# Nanobody design against a PIN domain-containing protein from Synechococcales

Target sequence: MERKRLVLDANILIRGCFGRRVRAVLADHADQADFFVAQAAFSEASRYVADLAGRRGLDAAVCTEALHSLLSIVQVVDDELLEHARDEALARIRDPEDWPTLALSLQLECAVWTEDQDFFGTGVATWTCATVERYLRG

Starting nanobody, numbered sequentially along the chain: EVKLVESGGGLVQPGGSLRLSCAASGSIFSLLEIGWYRQTPGKQRDLVADILFTGSTYYGDSVKGRFTISRDNTKNTVYLQMNSLKPEDTAVYYCYGRRRRTRGYWGQGTQVTVSS

The structures and binding effects described here, however plausible, are computed predictions rather than measurements.

## 1. Leu32Glu

The first parent, meaning the best design so far, is the starting nanobody. Its CDR1 residue Leu32 rests against target Asn11, Ile14, Arg15 and Tyr48. The predicted effect of Leu32Glu is that binding gets weaker, so the parent stays.

Glutamate gains a salt bridge to target Arg15, but target Asn11 loses both this packing and a backbone hydrogen bond with binder Arg99. The new ion pair probably cannot repay the cost of putting a charge in a partly nonpolar site.

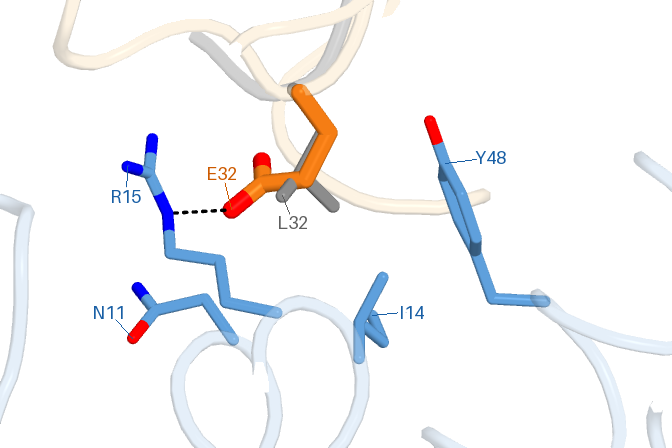
Leu32Glu, with the old side chain gray, the new one orange, and target Asn11, Ile14, Arg15 and Tyr48 blue. The close-ups each come from a single predicted structure, whose polar contacts are dashed; the text follows the consensus of the predictions, so the two can differ.

## 2. Asp50Ala and Phe53Leu

In CDR2, Asp50 forms a salt bridge with target Arg56, while Phe53 lies against target Arg15, Phe18 and Gly19. Following Asp50Ala and Phe53Leu, the modelled complex is far less stable, and both mutations are dropped.

The candidate cannot be placed reliably on the target. The lost charge, the lost ring or both could be responsible.

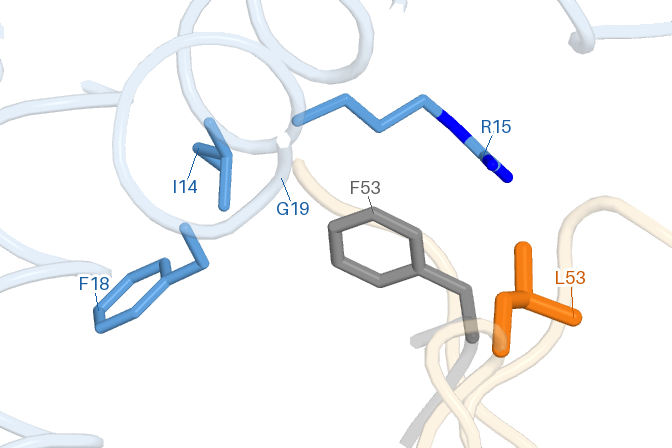
Phe53Leu laid onto the parent's pose, beside target Arg15, Phe18 and Gly19.

## 3. Glu33Asp and Arg101Lys

Glu33 in CDR1 hydrogen-bonds to target Tyr48 and pairs with target Arg55. Arg101 in CDR3 only grazes target Glu44 and Tyr48. In the Glu33Asp and Arg101Lys variant, the predicted interaction is greatly weakened, and the parent stands.

No dependable binding geometry emerges, although both charges are conserved. Aspartate may be too short to reach glutamate's partners, but the lysine could also contribute.

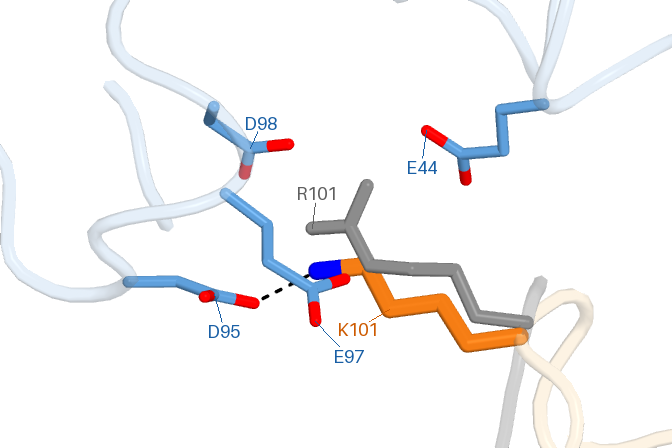
Arg101Lys with target Glu44, Asp95, Glu97 and Asp98.

## 4. Arg100Gly and Arg101Phe

Binder Arg100 makes salt bridges to target Glu44, Asp98 and Asp116, whereas its neighbor Arg101 makes little contact. Bottom line on Arg100Gly with Arg101Phe: much poorer predicted binding, and the pair is discarded.

The candidate's placement is uncertain. Glycine removes a positive charge from an acidic patch and may loosen CDR3, though its effect is not isolated here.

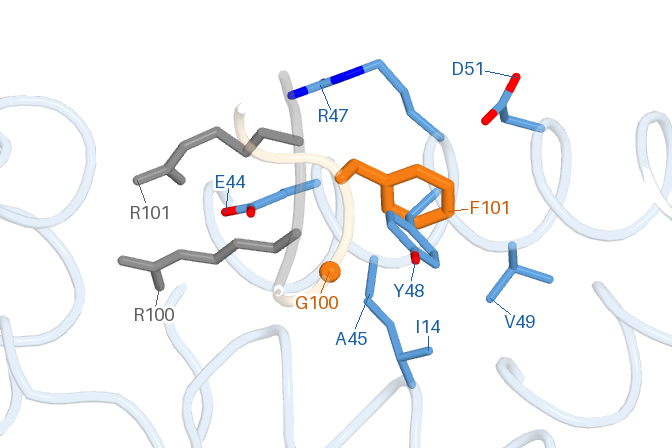
Arg100Gly and Arg101Phe laid onto the parent's pose, with target Glu44, Arg47, Tyr48 and Asp51.

## 5. Glu33Trp and Arg98Phe

Binder Glu33 engages target Tyr48 and Arg55. Arg98 in CDR3 leans on the same tyrosine and pairs with target Asp51, despite the nearby positive charge of target Arg55. The expected effect of Glu33Trp with Arg98Phe is that binding gets much weaker, so neither is kept.

The new contacts cannot be assigned with confidence. Bulky, uncharged rings presumably make poor substitutes for salt bridges on this charged helix.

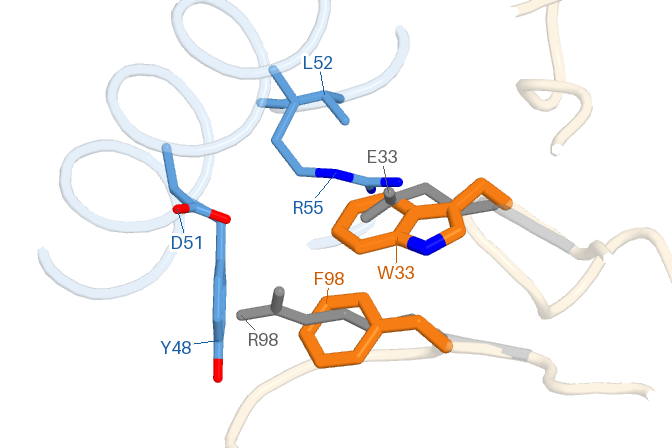
Glu33Trp and Arg98Phe with target Tyr48, Asp51, Leu52 and Arg55.

## 6. Glu33Ser and Tyr58Phe

This candidate shortens binder Glu33, the partner of target Tyr48 and Arg55, and removes the hydroxyl from CDR2's Tyr58, which lies against target Arg56. Following Glu33Ser and Tyr58Phe, the computed complex is much less stable, and the parent remains.

There is no trustworthy structure to inspect. Since phenylalanine keeps the ring, the missing carboxylate is the likelier cause.

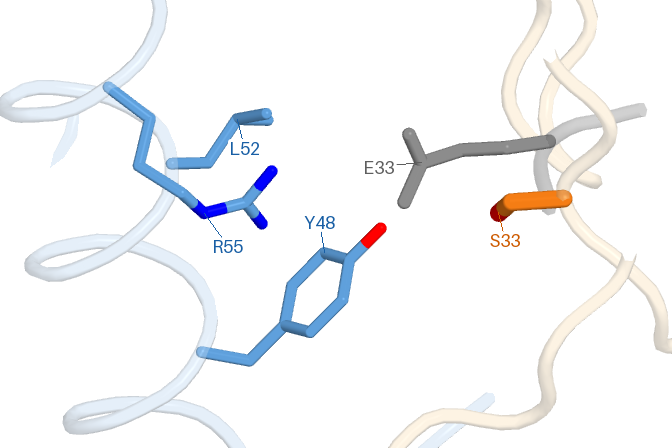
Glu33Ser with target Tyr48, Leu52 and Arg55.

## 7. Phe53Pro

Binder Phe53 covers target Arg15, Phe18 and Gly19, where a helix gives way to a loop. In the Phe53Pro variant, the predicted interaction is weakened, so phenylalanine stays.

How this candidate would sit is unclear. Proline probably cannot replace the broad aromatic surface, and it may also distort CDR2.

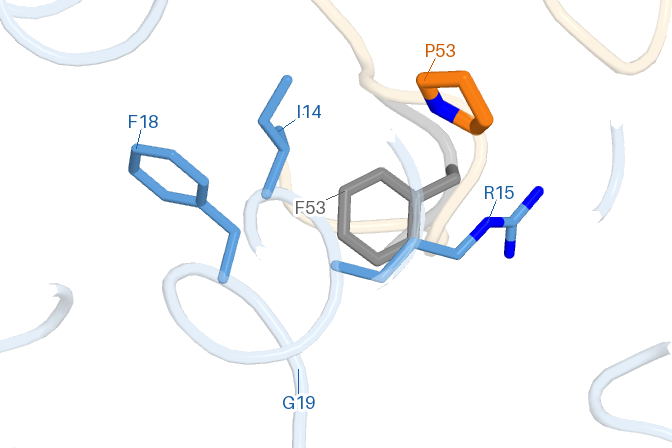
Phe53Pro with target Ile14, Arg15, Phe18 and Gly19.

## 8. Glu33Asn

Binder Glu33, which links to target Tyr48 and Arg55, now changes alone. Bottom line on Glu33Asn: far poorer predicted binding, leaving the parent in place.

Although no reliable complex is found, this single mutation implicates position 33 directly. Together with the aspartate, tryptophan and serine candidates, it suggests a need for both glutamate's charge and its reach.

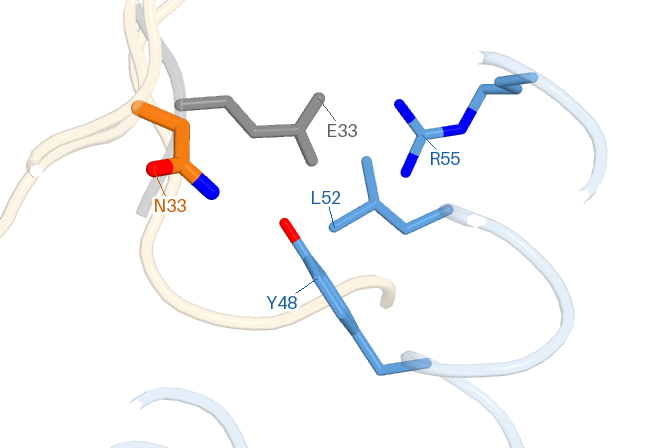
Glu33Asn laid onto the parent's pose, beside target Tyr48, Leu52 and Arg55.

## 9. Ser30Ile and Phe53Leu

Ser30 in CDR1 touches target Glu115, and binder Phe53 touches target Arg15, Phe18 and Gly19. The predicted effect of Ser30Ile with Phe53Leu is that binding gets far weaker, and both are set aside.

The binding geometry is again unresolved. Leucine at 53 is shared with candidate 2 but has not been tested alone, and a bulky isoleucine beside target Glu115 could also be costly.

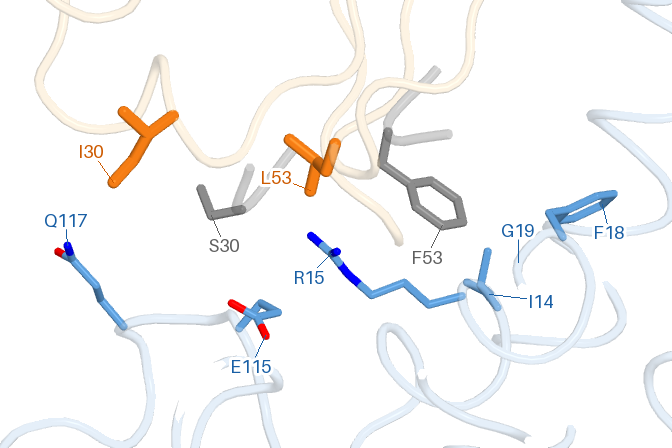
Ser30Ile and Phe53Leu with target Arg15, Phe18, Gly19 and Glu115.

## 10. Leu52Asp

The binder's Leu52, in CDR2, nestles against the target's own Leu52 and Arg56. Following Leu52Asp, the modelled complex is far less stable, so leucine is retained.

Aspartate might seem a good partner for arginine, yet no convincing arrangement appears. The site probably depends on nonpolar packing, which a short, charged side chain cannot supply.

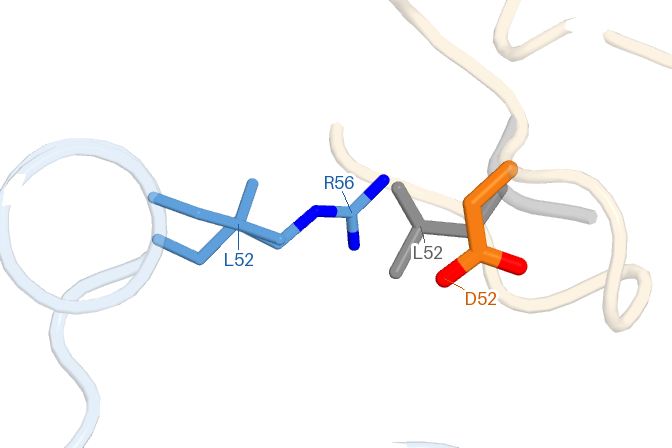
Binder Leu52Asp laid onto the parent's pose, with target Leu52 and Arg56.

## 11. Phe29Ser

Phe29 in CDR1 makes a backbone hydrogen bond to target Arg15. In the Phe29Ser variant, the predicted interaction is strengthened, and this candidate becomes the parent.

Serine keeps the same bond, which needs no particular side chain. The contacts do not explain the gain.

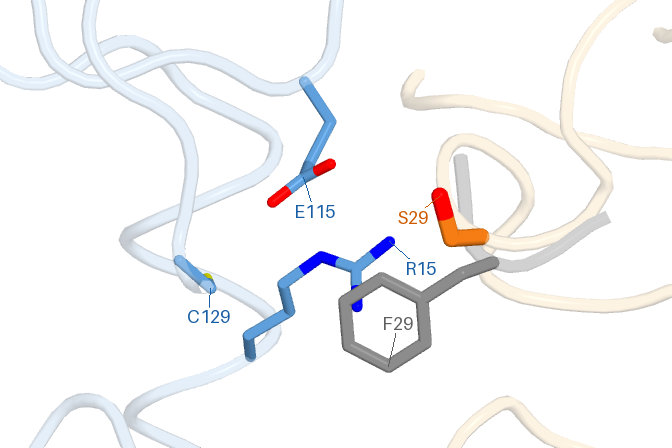
Phe29Ser with target Arg15, Glu115 and Cys129.

## 12. Arg100Phe

In the current parent, Arg100 touches target Ala10 and forms salt bridges with target Glu44, Asp95 and Asp98. Bottom line on Arg100Phe: poorer predicted binding, so arginine stays.

The ring settles against target Ala10, Asn11, Ile14 and Glu44, but this packing apparently cannot replace the salt bridges. That reading also fits the glycine in candidate 4.

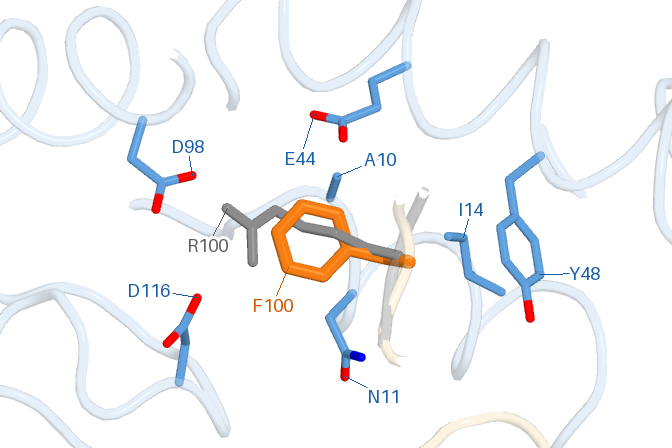
Arg100Phe with target Ala10, Asn11, Ile14, Glu44 and Asp98.

## 13. Thr54Asn

Thr54 in CDR2 merely brushes target Phe18 and Gly19. The expected effect of Thr54Asn is that binding gets stronger, and the mutation joins the parent.

Asparagine hydrogen-bonds to the backbone of target Phe18. Its amide probably reaches a partner that threonine's hydroxyl could not.

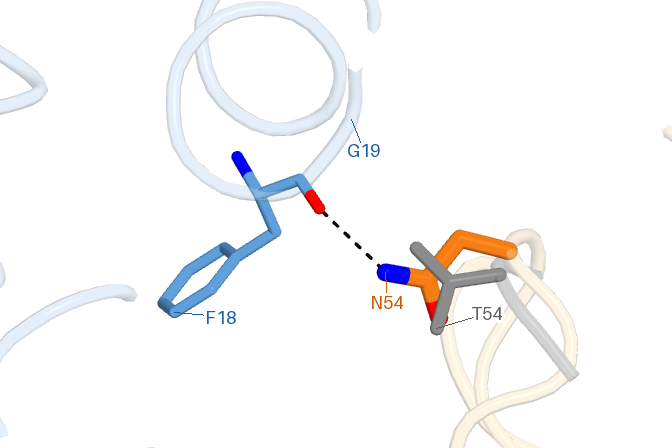
Thr54Asn with target Phe18 and Gly19.

## 14. Arg101Phe and Thr102Ser

Binder Arg101 now lies against target Tyr48 and the like-charged target Arg47. Binder Thr102 touches and hydrogen-bonds to target Glu97. Following Arg101Phe and Thr102Ser, the computed complex is more stable, and both are carried forward.

Binder Phe101 contacts target Glu44, Arg47, Tyr48 and Asp51, adding a backbone hydrogen bond to that glutamate. Binder Ser102 keeps the bond to target Glu97, and binder Arg103 regains a salt bridge to target Asp95. Less repulsion and broader packing are plausible causes, though neither mutation can be credited alone. The result also points to Arg100Gly as the likelier problem in candidate 4.

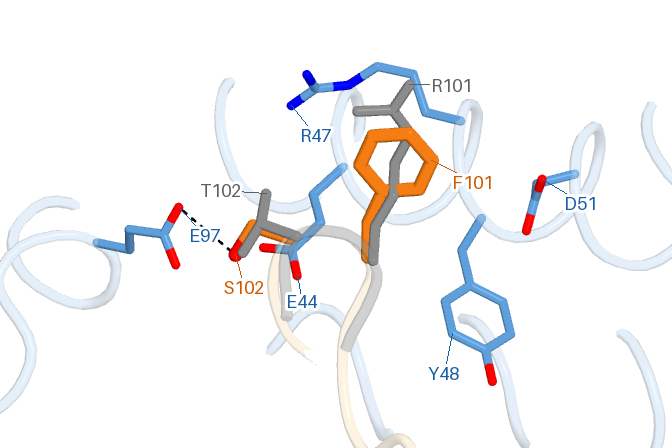
Arg101Phe and Thr102Ser with target Glu44, Arg47, Tyr48, Asp51 and Glu97.

## 15. Asp50Val

Binder Asp50 still pairs with target Arg56. In the Asp50Val variant, the predicted interaction is greatly weakened, so the parent is unchanged.

Valine touches target Arg56, but the salt bridge disappears, as does hydrogen bonding from binder Ser56. The arginine pairs with binder Glu33 instead. Aspartate probably holds it within a polar network, consistent with the alanine in candidate 2.

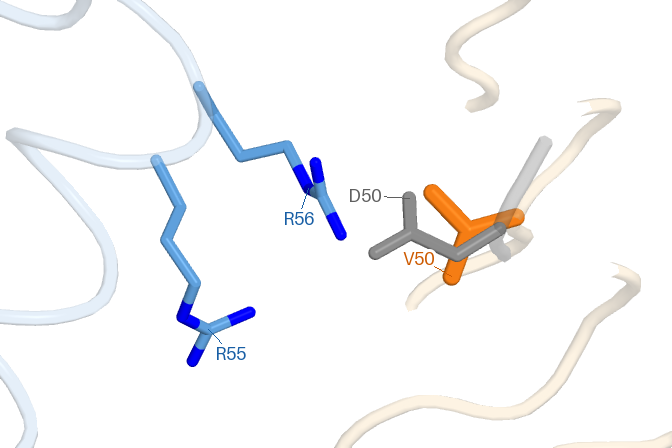
Asp50Val with target Arg55 and Arg56.

## What this target wants from a binder

Candidate 14 is the best design overall, carrying Phe29Ser, Thr54Asn, Arg101Phe and Thr102Ser. Its interface is confidently modelled, and its predicted binding is far better than the starting nanobody's.

Final sequence: EVKLVESGGGLVQPGGSLRLSCAASGSISSLLEIGWYRQTPGKQRDLVADILFNGSTYYGDSVKGRFTISRDNTKNTVYLQMNSLKPEDTAVYYCYGRRRFSRGYWGQGTQVTVSS

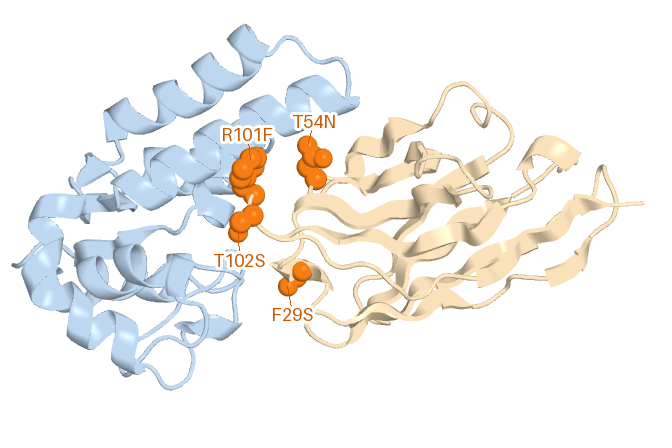
The final complex, with the target pale blue, the binder pale orange and the mutated side chains as orange spheres.

The predictions favor charges matched to each patch of the target. Binder Glu33 and Asp50 meet target Arg55 and Arg56, while binder Arg98, Arg99, Arg100 and Arg103 meet acidic residues, including target Glu44, Asp51, Asp95 and Asp116.

They also favor nonpolar side chains at binder Leu32, Leu52 and Phe53, a small serine at 29, and an amide at 54 that reaches the target's backbone. Beside target Arg47, phenylalanine at binder position 101 is preferred to arginine, at least together with serine at 102.

The changes to avoid in the binder are putting acids in place of the packing leucines, replacing the ring at 53, and giving up the salt bridges at 33, 50 or 100, even in exchange for more packing.